The target was a DsrE family protein from Acidiferrobacter thiooxydans: MPTPTFFRGKVLKAVIEVDSAAPARWNYAVAVLSNIEKAFGKNPRRYRLELVAFGPGIRMLSIWSDAHNRMALTQLAAHGLKIRACHNAMLANHLTRKDIFAFARVVPAGVLEIARKEMQGYVALKP

The starting binder was this nanobody: QVQLQESGGGLVQAGGSLRLSCAASGRTFIIRTMGWFRKAPGKEREFVAAILWSSGSTYYADSVKGRFAFSRDNAKNTVYLQMNSLKPEDTAVYYCVAGEDDDEDSIEEYDYDYWGQGTQVTVSS

This is the structural model for those sequences.
């Protein structure tokens, strides 16, 4: 089906919230991100995408996560997805910077990053 | 991939002026914002100034407003930071930064994808 005409001439700015330790929820988040990219012809001028992992969701950003997740995030990051790791969640889950993908950047608090992005005109999507 | 090259740092007496330059190369068409951060001894890195590429709008940290002026060369991928009325507290390594997003509140370190090597500015009393 064609992308809704509403998006013609617009840039989609979206922040994707991940707060689950369940790989099935990670797979769904990856699928949502991939579908957005495909809907805009994978043209990075048409969208700004950020993923924020917080709470138990921080485990999605671990280099020890399952191979499907690691490969999917690596591809999405290479295509311009900005990935943010909640520092408070890292502490709560005994993760250090060495445990987190190099392409992810650490932010002080995931919920504050989400709020900041919404205040900058990003829509929050919770797969 | 974007590379940033700073120049123009040095030693200057308080009250003096310096002009920093930053040239961007590589995939420069993806740049939406360019800016400057600084790291003073014993302090955290702090935002100094930024320019939105499309509009030319500039933003300044309160500590430098009225003394520093950001500009760009439209024919080149180069930006300038004119630093006037310099004070000893302006002593720092100054980093050129560039980001792929055009958000007006881009004052956090993690808003910037590309960082230069830094250039030392030293203001003697």
């Amino acid at each position: 089906m064609p992308t809704p005409t509403f998006f013609r001439g617009k840039v989609l700015k979206a922040v994707i919230e991940v707060d689950s330790a369940a790989p099935a929820r990670w797979n769904y988040a990856v699928a949502v991100l991939s579908n957005i990219e495909k809907a805009f012809g994978k043209n990075p001028r048409r969208y700004r995408l950020e993923l924020v992992a917080f709470g138990p969701g921080i485990r999605m950003l671990s280099i020890w996560s399952d191979a499907h997740n690691r490969m999917a995030l690596t591809q999405l990051a290479a295509h311009g997805l900005k990935i943010r790791a909640c520092h408070n969640a890292m502490l709560a889950n005994h993760l250090t910077r060495k445990d987190i993908f190099a392409f992810a950047r650490v932010v002080p608090a995931g919920v504050l990053e989400i709020a900041r992005k919404e205040m900058q005109g990003y829509v929050a999507l919770k797969p | 991939q974007v590379q940033l090259q700073e120049s123009g740092g040095g030693l200057v007496q308080a009250g003096g002026s310096l002009r920093l330059s930053c040239a961007a190369s590589g995939r420069t068409f993806i740049i939406r914002t360019m800016g400057w951060f600084r790291k003073a001894p014993g302090k955290e890195r702090e935002f100094v100034a930024a320019i939105l590429w499309s509009s030319g709008s500039t933003y300044y940290a309160d500590s430098v407003k009225g003394r520093f002026a950001f500009s760009r060369d439209n024919a080149k991928n180069t930006v300038y930071l004119q630093m006037n009325s310099l004070k000893p507290e302006d002593t720092a390594v100054y980093y050129c930064v560039a980001g792929e997003d055009d958000d007006e509140d881009s004052i956090e370190e993690y808003d910037y994808d590309y960082w230069g090597q830094g250039t030392q500015v030293t203001v003697s009393s």

Let's begin with the site, numbering each chain sequentially rather than by an antibody scheme. The target presented a basic surface, including Arg45, Arg48, Lys82, Arg105 and Arg116, with a nonpolar patch at Val107 and Pro108. The binder met it mainly through an acidic CDR3 loop. The structures were computed, and every effect came from comparing predicted interfaces, with nothing measured.

We start in CDR3, with Asp111 to Asn. The aspartate had formed a salt bridge with the target's Arg116. In predicted binding, this variant was severely impaired. It could not be placed confidently on the target. Since asparagine keeps the shape but drops the charge, the charge probably mattered.

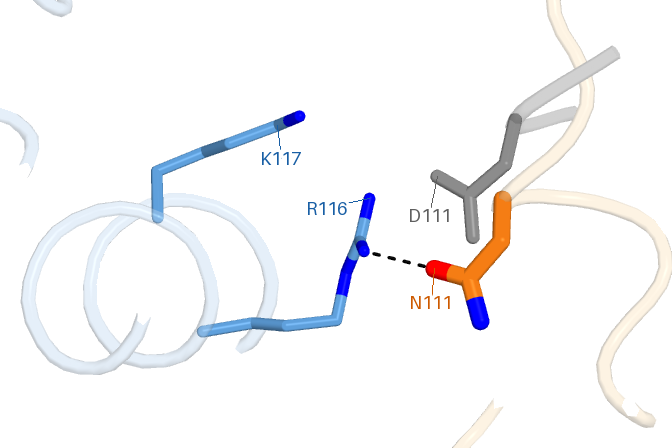
Here is Asp111 to Asn, with the old side chain gray, the new one orange, and the target's Arg116 and Lys117 blue. Here and below, any dashes link polar atoms that lie close in one sampled model; a bond that most other predictions lack is treated as absent in the text.

Next came Glu108 to Tyr, at a binder residue that only grazed the target's Arg116. Compared with the starting design, it produced much looser predicted binding. No reliable pose emerged; perhaps the ring was too bulky, or the lost charge had helped near this basic surface.

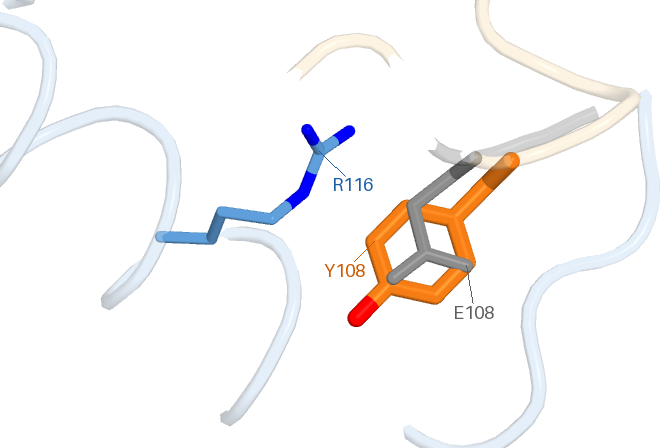
Glu108 to Tyr appears beside the target's Arg116.

Another variant changed that same lightly touching residue, Glu108, to Pro. Its modelled grip was far looser than before, again without a trustworthy pose. Proline may have distorted the loop, but both replacements removed an acid, suggesting a shared cause that the faint contact alone did not reveal.

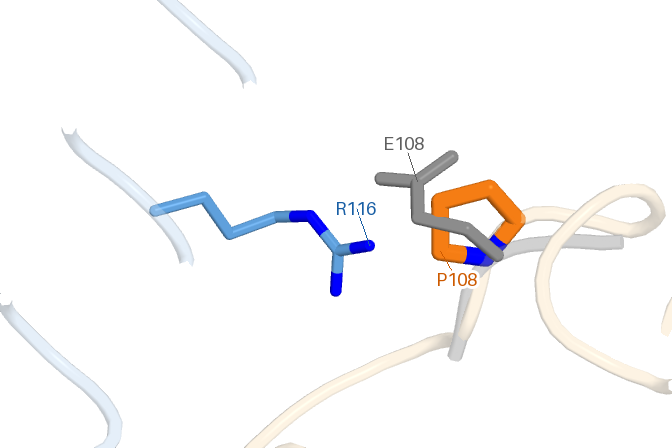
Glu108 to Pro appears with the target's Arg116.

Still on the starting design, Phe29 to Leu in CDR1 came with Asp105 to Glu in CDR3. The phenylalanine had brushed the target's Arg45, and the aspartate its Arg116 and Gln120. Predicted binding improved, making this the best design so far. Leu29 had no lasting contact and Glu105 brushed the same partners, so the contacts explained little, and neither mutation could take the credit.

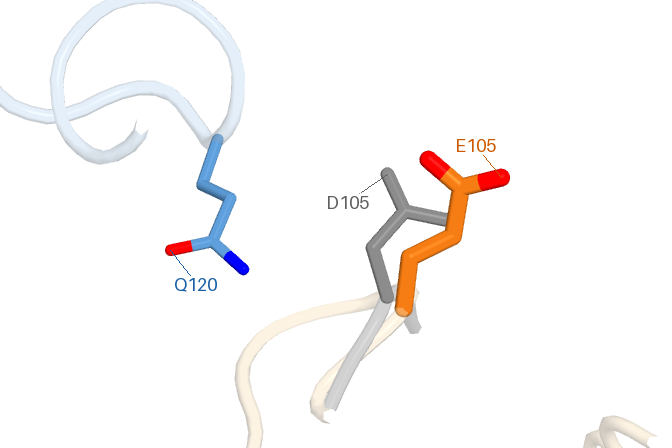
This view shows Asp105 to Glu and the target's Gln120.

On that background came Glu100 to Asn, at a CDR3 residue salt-bridged to the target's Lys82. The mutation produced much tighter predicted binding and was kept. Asn100 hydrogen-bonded to the backbone of the target's Gly80 and lay against Lys82, making a backbone hydrogen bond there too. The binder shifted, settling Ile30 against the target's Pro44 and Gly80, while its Arg32 bonded to the Pro44 backbone. Salt bridges to the target's Lys13, Arg48 and Lys117 disappeared. The shorter, neutral side chain probably allowed a closer fit that outweighed them.

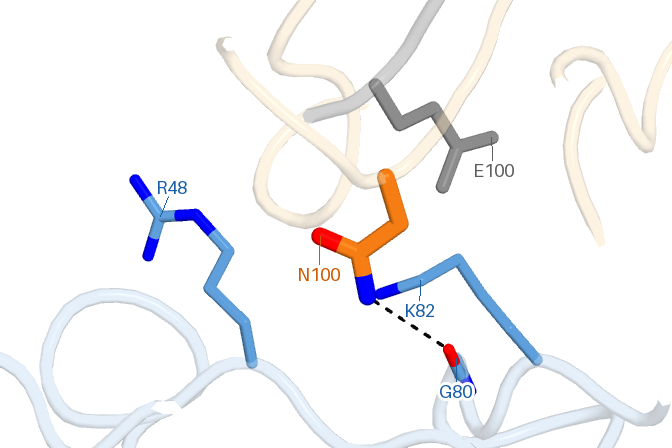
Glu100 to Asn is drawn among the target's Arg48, Gly80 and Lys82.

Now consider Asn100 to Leu with Asp103 to Ser. The asparagine had held the target's Gly80 and Lys82, and the aspartate had rested on its Gln120. The expected grip was about as tight as before, and the pair was not adopted. Leu100 pressed against Gly80 and Lys82 without hydrogen bonds, Ser103 scarcely reached Gln120, and the binder's Tyr110 came off the target's Arg105. Packing at position 100 may have substituted for hydrogen bonding.

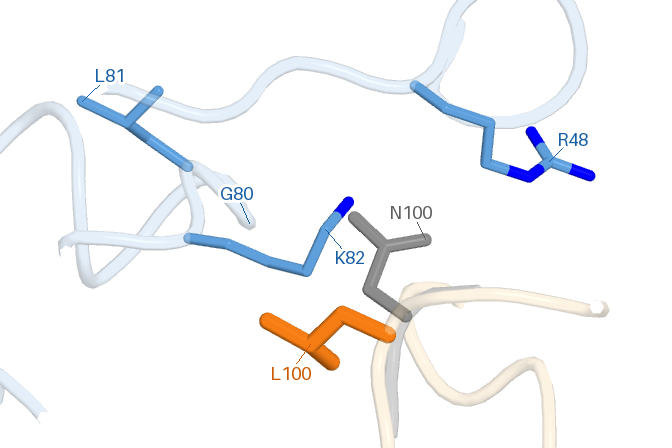
Asn100 to Leu is shown with the target's Arg48, Gly80, Leu81 and Lys82.

Asp102 to Gly and Tyr112 to Thr were also paired. In CDR3, Asp102 had a salt bridge to the target's Arg48, and Tyr112 a backbone hydrogen bond to its Arg105. In computed binding, the variant was greatly impaired. Thr112 kept the backbone bond, but Gly102 had no stable partner, and the binder moved, losing CDR1 contacts with the target's Pro44 and Gly80. The missing bridge, a floppier loop or the missing ring could each have contributed.

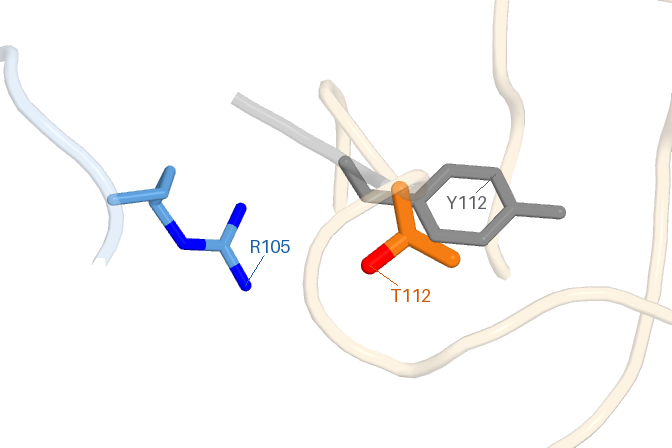
Here is Tyr112 to Thr beside the target's Arg105.

Then came Arg32 to Ala with Asp103 to Ser. The binder's Arg32 had bonded to the target's Pro44 backbone and leaned on Arg48 despite their like charges, while Asp103 lay against the target's Gln120. Against the best design so far, the pair produced much looser predicted binding. Ala32 lost steady contact, and Ser103 stayed on Gln120 and hydrogen-bonded to the target's Lys13. The pose changed, rearranging the bonds of the binder's Asn100. Because Ser103 had been tolerated in another pairing, losing the arginine seemed the likelier cause.

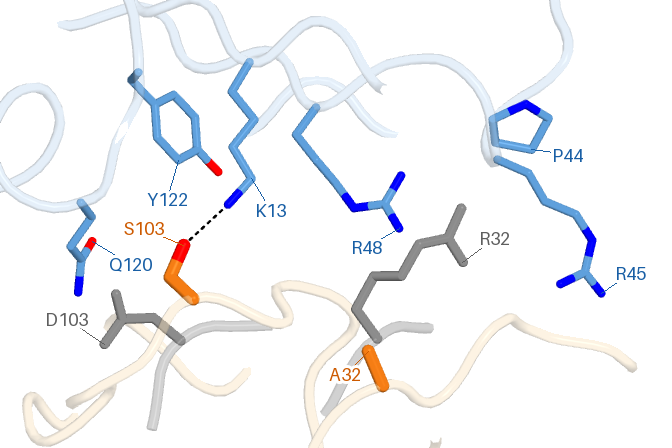
Asp103 to Ser and Arg32 to Ala appear with the target's Lys13, Pro44, Arg45, Arg48, Gln120 and Tyr122.

Let's turn to Tyr110 to Thr. This CDR3 tyrosine had stretched across the target's Arg105, Val106, Val107 and Pro108, with a backbone hydrogen bond to Arg84. The variant's predicted grip was far looser. Thr110 kept the bond but covered only Val107, and new contacts elsewhere, with the target's Ala78 and Lys117, did not compensate. Threonine was probably too small to replace the ring.

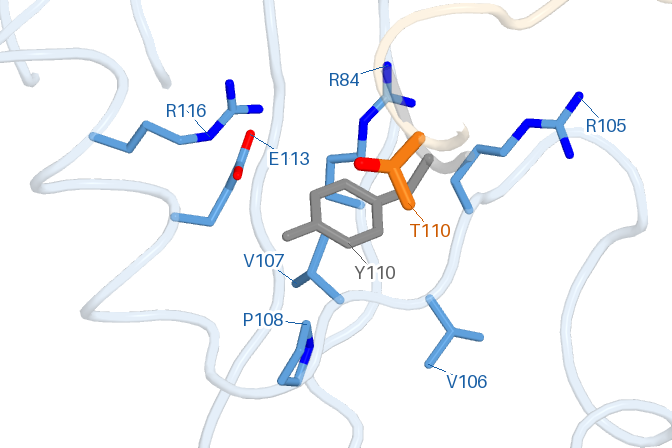
Tyr110 to Thr is drawn with the target's Arg84, Arg105 through Pro108, Glu113 and Arg116.

Another variant combined Arg32 to Gln with Tyr110 to Glu. The arginine had touched the target's Pro44 and Arg48, and the tyrosine its Arg84 and the patch around Val107. Modelled binding was badly impaired. In a shifted pose, Gln32 lay against Arg48 and hydrogen-bonded to it, while Glu110 made only a backbone bond to the target's Arg105. The binder's Asp101 also left the target's Tyr122. Lost ring packing was a plausible cause, though this pair could not isolate it.

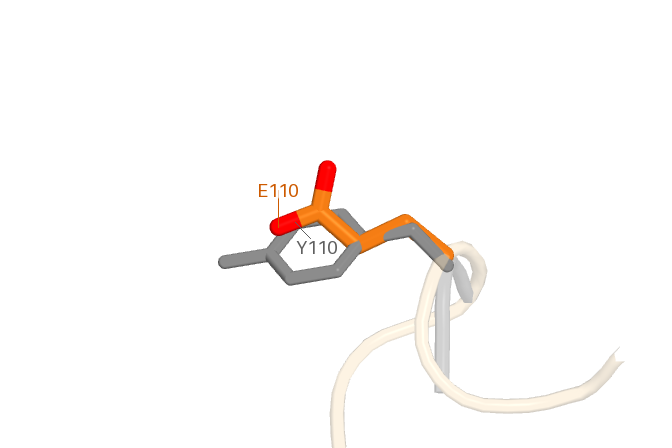
Tyr110 to Glu is shown with the old binder laid onto the new pose and no target residue close enough to draw.

What about Tyr110 to Glu alone, replacing the ring over that same patch? Compared with the best design so far, it produced far looser predicted binding. No dependable pose was found. This mutation was thus damaging by itself, and both replacements suggested that the patch needed a broad, largely nonpolar partner.

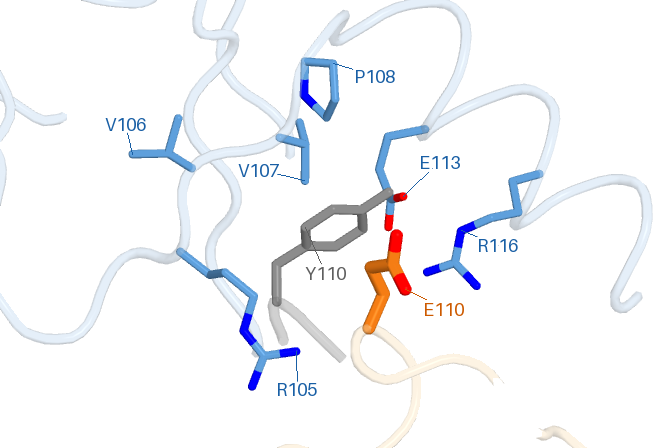
Tyr110 to Glu appears with the target's Arg105 through Pro108, Glu113 and Arg116.

Over in CDR2, Ser54 to Asp changed a residue with no consistent target contact. The computed grip was tighter than before, and the mutation was carried forward. Asp54 formed a salt bridge with the target's Arg45. The binder's Arg32 now also sat near Arg45, so the acid may additionally have eased their repulsion.

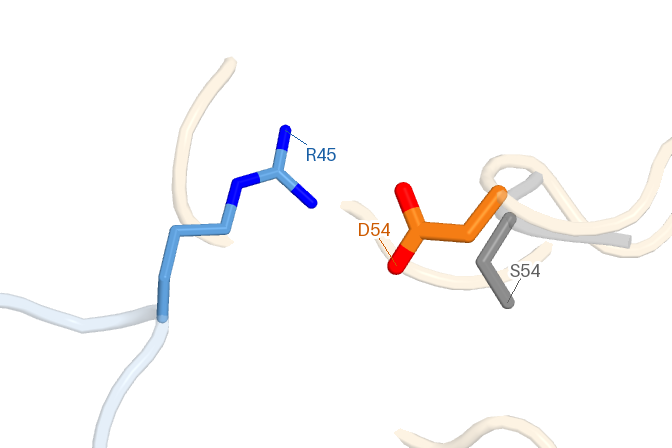
Here is Ser54 to Asp with the target's Arg45.

Back in CDR3, Asp102 to Asn came with Asp111 to Ser. These aspartates had formed salt bridges with the target's Arg48 and Arg116, respectively. In predicted binding, the variant was severely impaired. Its placement was uncertain, so no new contacts could be trusted. Removing both charges probably cost it important anchors, although their shares could not be separated.

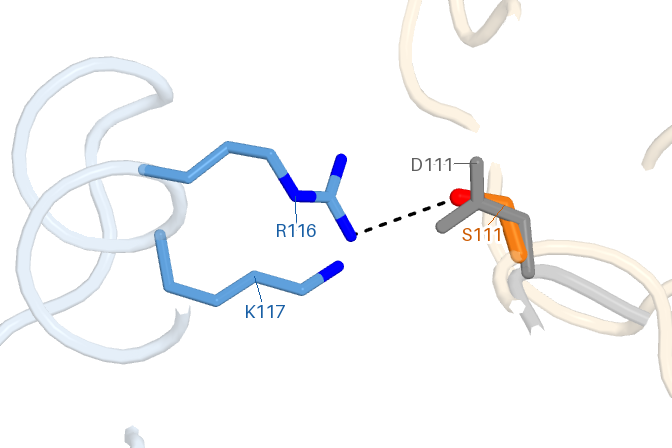
Asp111 to Ser is shown near the target's Arg116 and Lys117.

Ser106 to Asn altered a CDR3 residue that had no regular partner on the target. It produced tighter predicted binding and joined the best design so far. Asn106 hydrogen-bonded to the target's Arg116 and Gln120, although the binder's Asp111 now lay near the target's similarly charged Glu113. The longer amide apparently reached groups that serine could not.

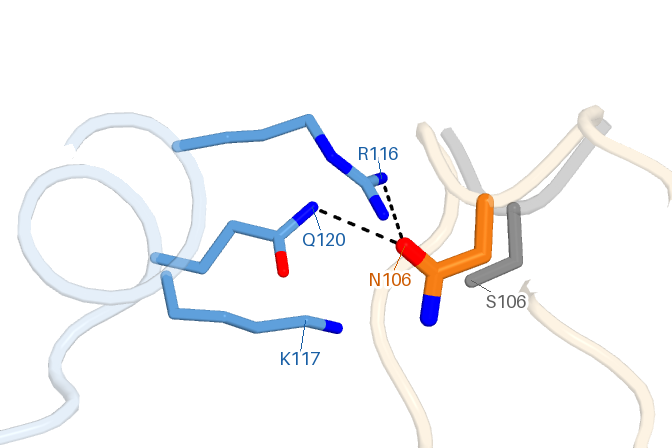
Ser106 to Asn is drawn with the target's Arg116, Lys117 and Gln120.

Now take Tyr112 to Glu, where the binder's tyrosine by then only skimmed the target's Arg105. The expected grip was far looser than before. There was no convincing pose, and so faint a contact did not explain the loss. The ring may have supported the shape of CDR3, which would also fit the earlier variant containing Thr112.

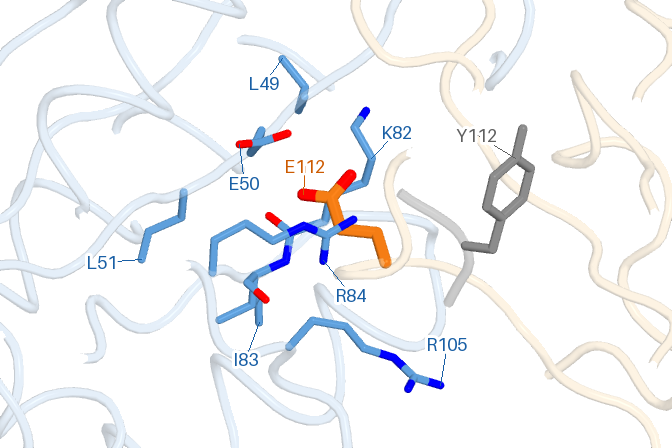
Tyr112 to Glu, with the variant laid onto the earlier design's pose, appears with target residues including Glu50, Lys82, Arg84 and Arg105.

The best design overall carried Phe29 to Leu, Ser54 to Asp, Glu100 to Asn, Asp105 to Glu and Ser106 to Asn. Its interface was confidently modelled, and its predicted binding was far better than at the start.

Here is its sequence: QVQLQESGGGLVQAGGSLRLSCAASGRTLIIRTMGWFRKAPGKEREFVAAILWDSGSTYYADSVKGRFAFSRDNAKNTVYLQMNSLKPEDTAVYYCVAGNDDDEENIEEYDYDYWGQGTQVTVSS

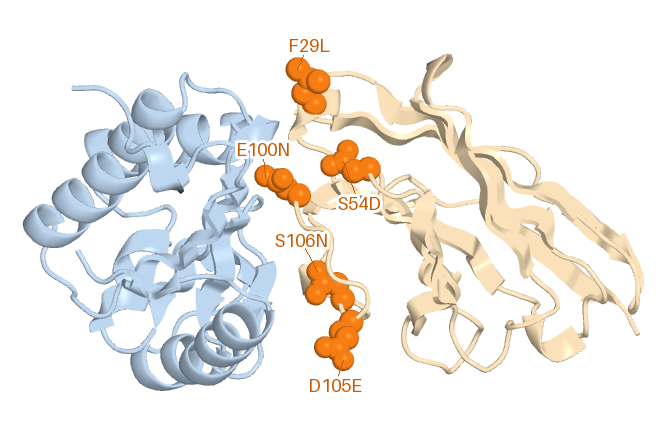
The whole final complex shows the target in pale blue, the binder in pale orange, and side chains that differ from the start as orange spheres.

So what did this target want? The predictions favored binder acids at 54, 102 and 111, facing the target's Arg45, Arg48 and Arg116. They favored a broad ring at 110 over the target's Val107 and Pro108, a neutral residue at 100 against its Gly80 and Lys82, and an amide at 106 reaching its Arg116 and Gln120. They argued against neutralizing the binder's Asp111, shrinking Tyr110, or replacing Glu108, Tyr112 and probably Arg32, however dispensable those last residues looked. And they argued against adding acid indiscriminately: even on this basic surface, glutamate was disfavored at binder positions 100, 110 and 112.